Client: The target is a four helix bundle protein from Candidatus Levybacteria.

Target sequence: MFRFRKFPVFQDSKRLHKEVIILTGNFPNKYYYLADQVRRSSLSVVLNIAEGSSKQSDKDFNRFIATALGSVDETITCIEIAKDLKLITEAKFSNFEKEYESVSKQLGGLSKYLKNRL

Starting nanobody, numbered sequentially: QVQLVESGGGLVQTGDSLRLSCAASGRILDAFMIGWFRQAPGKERELVAAIFWEVDFHYYADFAKGRFTISRDNAKNMLYLRMSSLKPEDTAVYYCAALYIDREESGRKEEEYWGQGTQVTVSS

Consultant: Every structure and outcome here reflects how a prediction model sees the interface; none is a laboratory measurement.

Client: How do the binder edits F57L, L99H and D102E change affinity?

Consultant: They probably lower it. In the parent, our best design so far, F57 lies against target S102, K105 and Q106, L99 against target F2 and F7, and D102 grazes target R117. The variant has no reliable pose. Shrinking one hydrophobic side chain and making another polar may both hurt.

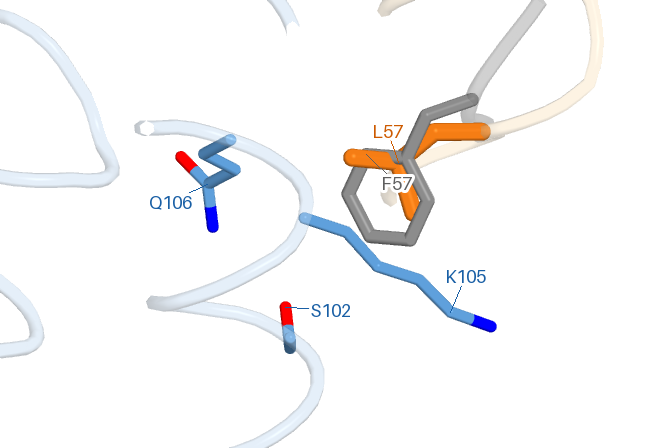
F57L beside target S102, K105 and Q106, with the old side chain gray, the new orange and target residues blue. Dashes in these pictures mark polar contacts in a single prediction; the text follows the consensus of the predictions, so the two can differ.

Client: Is G107K an upgrade over the parent?

Consultant: No, it's a predicted downgrade. G107 in CDR3 only brushes target Q56, yet lysine leaves the binding mode uncertain. The loop may need glycine's flexibility or small size.

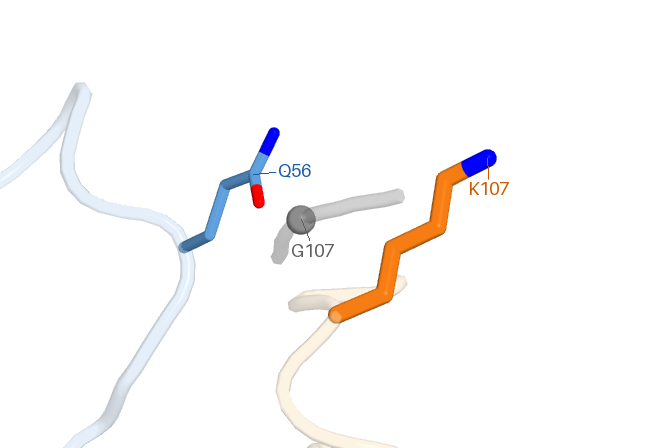
G107K beside target Q56.

Client: Should I prioritize E54A with F57A and D102A?

Consultant: No, predicted binding falls. In CDR2, E54 touches target K112 and Y113 and hydrogen-bonds to N116. Trimming it along with F57 and D102 yields no trustworthy complex, and we can't tell which edit is responsible.

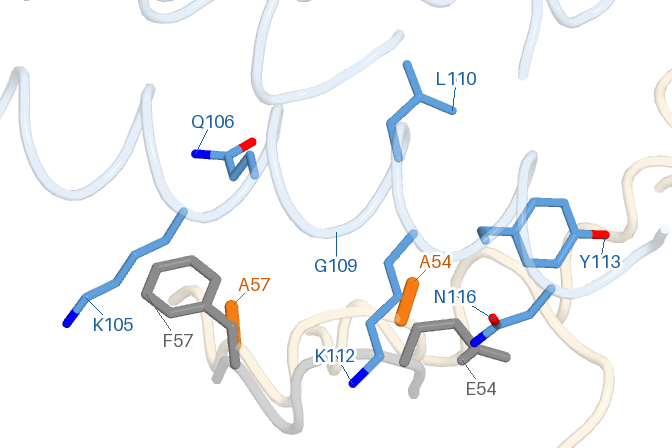
E54A and F57A, overlaid on the parent's pose, near target K105, Q106, K112, Y113 and N116.

Client: What does L99T do to affinity?

Consultant: It probably lowers it. The model cannot place this variant with confidence. Shorter, polar threonine likely covers target F2 and F7 less well than CDR3's leucine does.

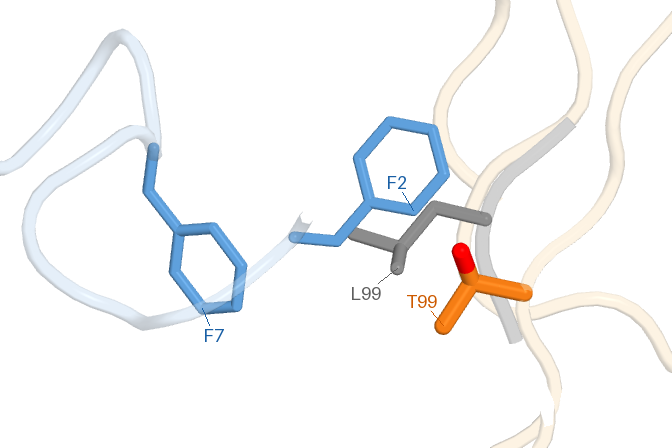
L99T beside target F2 and F7.

Client: Does G107D improve on the parent?

Consultant: No, the prediction is a downgrade, with no dependable pose near target Q56. Both charges have now lost here, which suggests that backbone freedom or space matters more than charge.

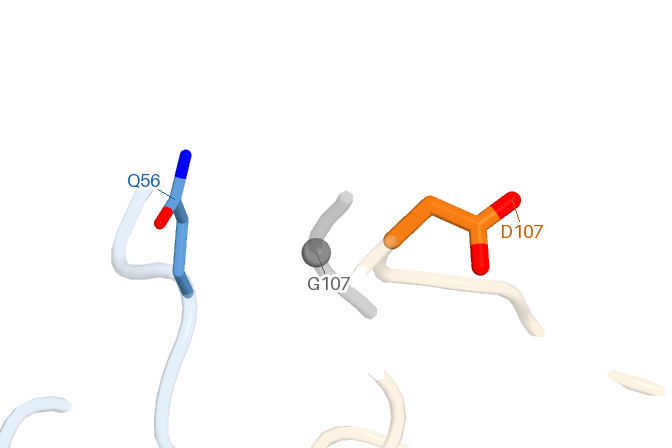
G107D beside target Q56.

Client: Does Y59F deserve priority?

Consultant: No, expected binding drops. Binder Y59 rests against target P8, D12 and Q106 and hydrogen-bonds to D12. Phenylalanine removes only the hydroxyl, yet the pose becomes doubtful, so that bond likely matters.

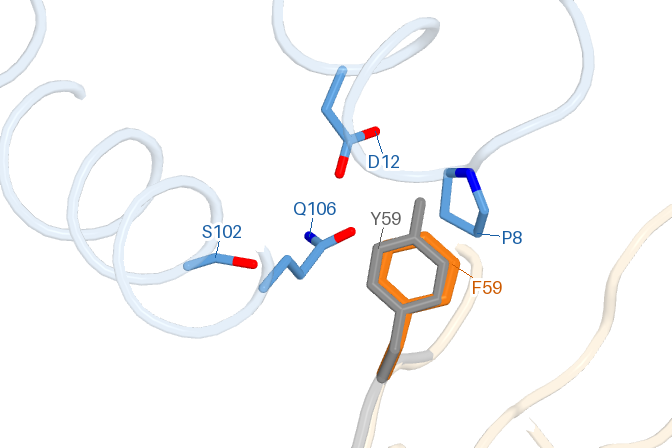
Y59F, overlaid on the parent's pose, near target P8, D12, S102 and Q106.

Client: How does affinity respond to A31G, Y59F and S106Q?

Consultant: It probably falls. Binder A31 and S106 only skim target Y113 and Q56, respectively. No clear pose emerges, and the missing Y59 hydroxyl could be enough to explain that.

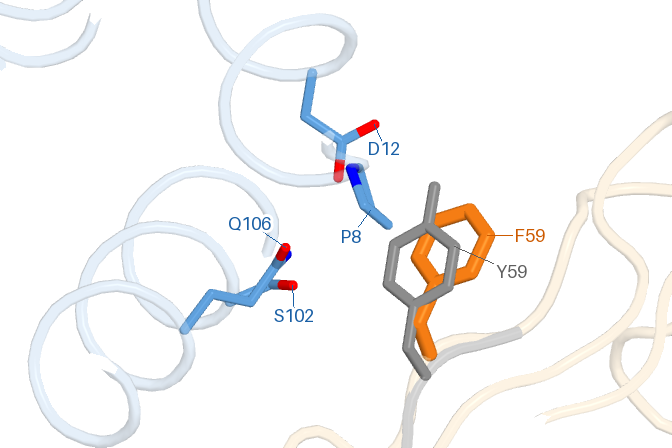
Y59F, superimposed on the parent's pose, with target P8, D12, S102 and Q106.

Client: Are F52G, F57D and S106K an upgrade?

Consultant: No, they're a modelled downgrade, without a credible pose. Binder F52 and F57 both lean on target Q106. Losing both rings plausibly strips away much of CDR2's packing, though S106K may contribute.

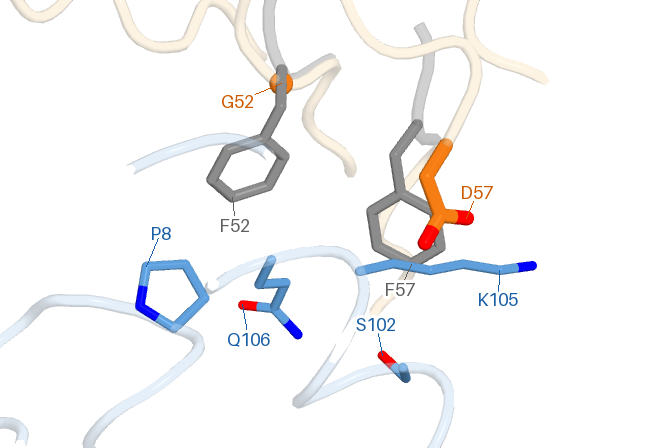
F57D and F52G, overlaid on the parent's pose, near target P8, S102, K105 and Q106.

Client: Should I put F52H high on my list?

Consultant: No, predicted binding weakens. The parent's phenylalanine meets target Q106, while the histidine variant has no settled placement. A smaller, more polar ring may fill that space poorly.

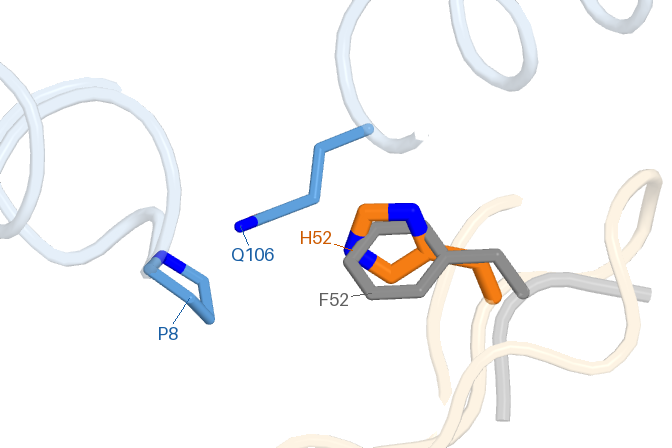
F52H beside target P8 and Q106.

Client: How do A31R, F52W and G107R affect affinity?

Consultant: They probably reduce it. They add bulk near target Y113, Q106 and Q56, respectively, and the pose turns unreliable. Crowding is possible, but replacing binder G107 has been costly by itself, so tryptophan isn't necessarily to blame.

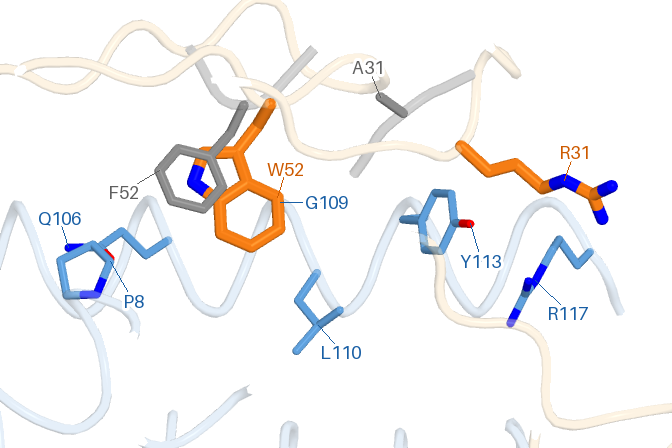
F52W and A31R near target P8, Q106, G109, L110, Y113 and R117.

Client: Do A31I, F52Y and F57A beat the parent?

Consultant: No, they're an expected downgrade. Binder position 31 grows beside target Y113, 52 gains a hydroxyl near target Q106, and 57 loses its ring. Without a convincing pose, I can't separate their effects.

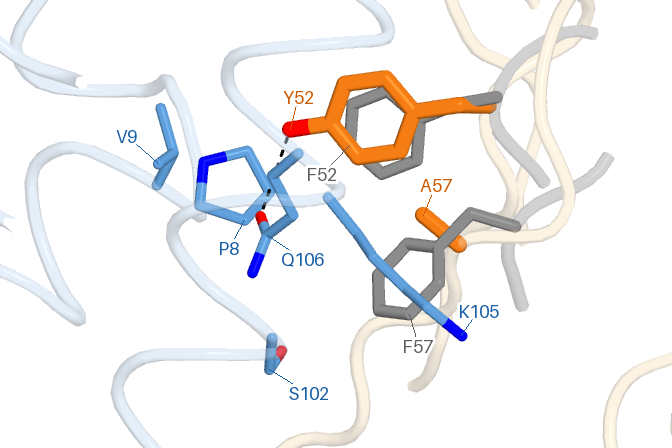
F57A and F52Y near target P8, V9, S102, K105 and Q106.

Client: Is F57I with E110D worth prioritizing?

Consultant: No, computed binding falls, and the pose is uncertain. Binder E110 hardly reaches target F2 and F4, so I suspect branched isoleucine can't match the flat ring against target K105 and Q106. Still, no step has changed F57 alone.

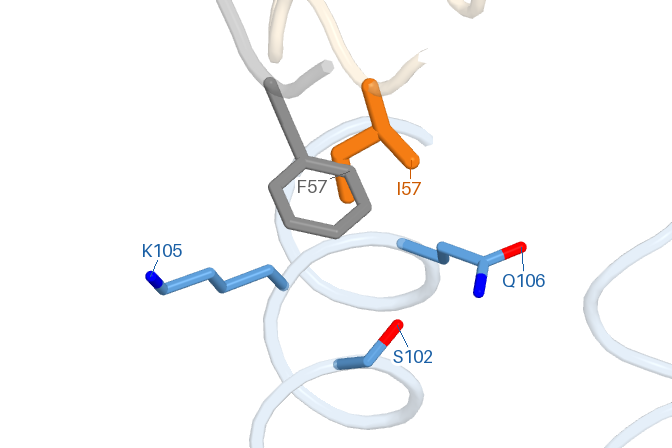
F57I beside target S102, K105 and Q106.

Client: How do M33L, F52Y and R103Y change affinity?

Consultant: They probably raise it, and this variant becomes the parent. Binder Y52 keeps the contact with target Q106, adds a hydrogen bond to it and reaches G109. In CDR3, R103 lay against target D58; Y103 spreads over Q56, S57 and D58, hydrogen-bonding to D58's side chain and backbone. Position 33 gives up target F2 for a light touch on P8.

Tyrosine's pairing of ring and hydroxyl seems to suit these polar patches, though no edit earns the credit alone. F52Y's earlier loss may have come from its partners.

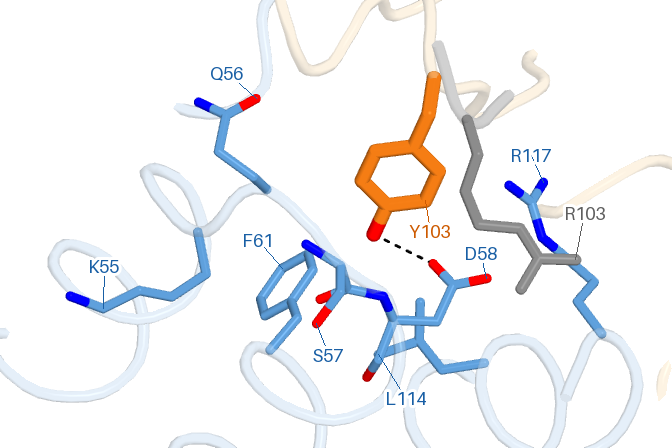
R103Y among target K55, Q56, S57, D58, F61, L114 and R117.

Client: Are Y52S, G107K and E110Y an upgrade on this parent?

Consultant: No, they're a large predicted downgrade, with no reliable pose. Serine is probably too short to reproduce Y52's contacts with target Q106 and G109, and G107K has already lost alone. The role of E110Y, near target F2, F4 and F7, is unclear.

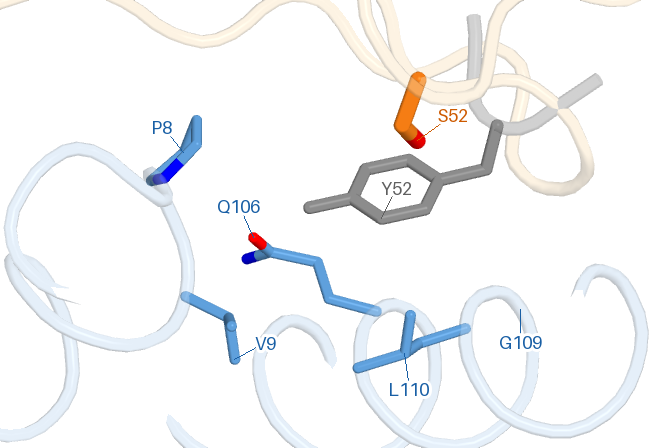
Y52S near target P8, V9, Q106, G109 and L110.

Client: Should I prioritize E54A by itself?

Consultant: Yes, predicted binding rises sharply, so it joins the parent. E54 touched target K112 and N116, hydrogen-bonding to N116; alanine sits against K112 and Y113. Binder Y103 and R108 also each lose a hydrogen bond to the target's backbone, so the contacts don't readily explain the gain.

Perhaps a small side chain fits the helix better and avoids the cost of stripping water from a carboxylate. E54A lost earlier on another parent, alongside F57A and D102A.

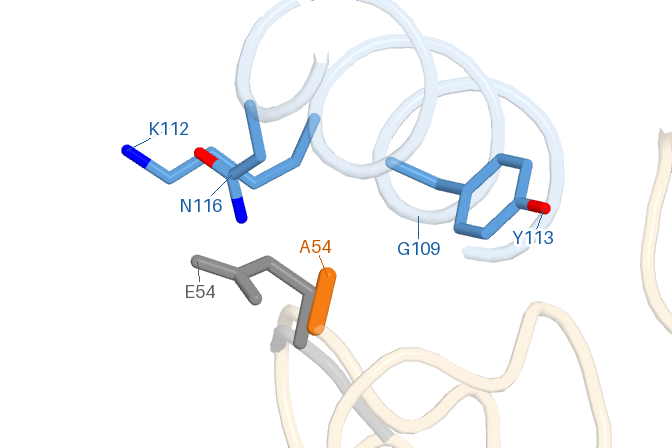
E54A near target G109, K112, Y113 and N116.

Client: What happens to affinity with F32L, H58T and I101L?

Consultant: It probably drops steeply. In CDR1, L32 keeps phenylalanine's contacts with target F7, L110 and Y113. Binder position 58 has no lasting contact either way. L101 retains isoleucine's packing on target F7 and Y113 and its backbone bonds to Y113 and R117, and adds F61. These contacts don't account for the loss; altered loop shape is one possibility.

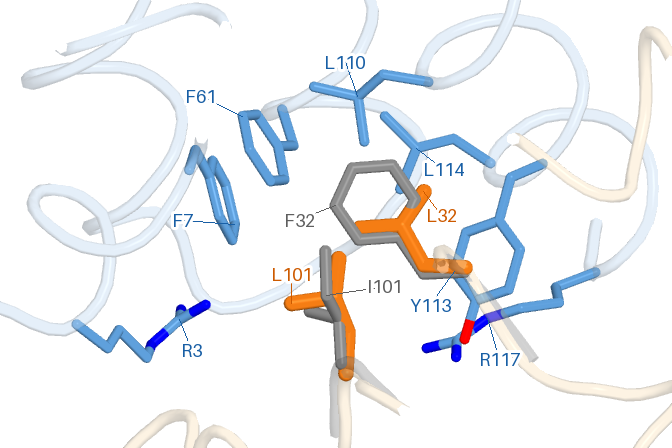
I101L and F32L near target F7, F61, L110, Y113 and R117.

Client: Is F32L with E110K an upgrade?

Consultant: Yes, it's a predicted upgrade, and both edits are kept. Binder L32 again meets target F7, L110 and Y113. E110 lay against target R3 and F7, whereas K110 makes no steady contact, and binder A54 loses target Y113. The contacts leave the gain unexplained, and neither edit is isolated. It does suggest that the previous loss involved H58T or I101L.

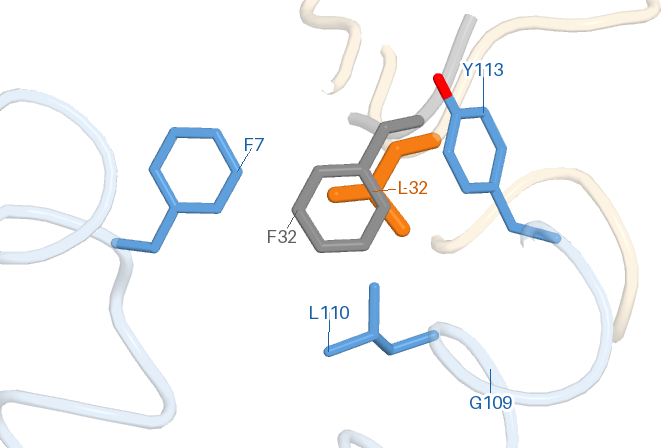
F32L beside target F7, G109, L110 and Y113.

Client: Which design is best overall?

Consultant: The one carrying F32L, M33L, F52Y, E54A, R103Y and E110K. It has a confidently modelled interface and is predicted to bind far better than the start.

Final sequence: QVQLVESGGGLVQTGDSLRLSCAASGRILDALLIGWFRQAPGKERELVAAIYWAVDFHYYADFAKGRFTISRDNAKNMLYLRMSSLKPEDTAVYYCAALYIDYEESGRKKEEYWGQGTQVTVSS

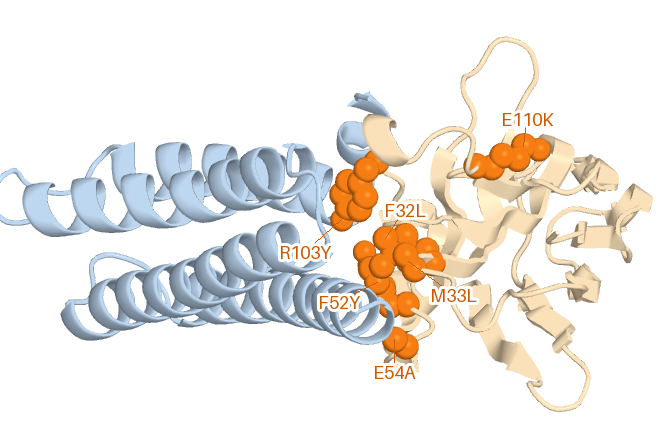
The whole final complex, with the target pale blue, the binder pale orange and side chains that differ from the start as orange spheres.

Client: What does this target want from a binder?

Consultant: The predictions favor hydrophobic side chains, binder L32, L99 and I101, around target F7, with L32 and I101 also covering Y113. Binder L33 and L47 meet target P8.

On polar patches they favor rings: binder Y59 bonding to target D12, Y52 to Q106 and Y103 to D58, with F57 against K105 and Q106. Beside target K112 they prefer small alanine at binder 54, the clearest single gain. The best model also pairs binder E111 with target R3 in a salt bridge.

They argue against removing the Y59 hydroxyl, putting smaller polar residues at binder 52 or 99, and replacing G107 with a charged residue. Replacing F57, or combining H58T with I101L, also looks risky, though that evidence comes only from grouped edits.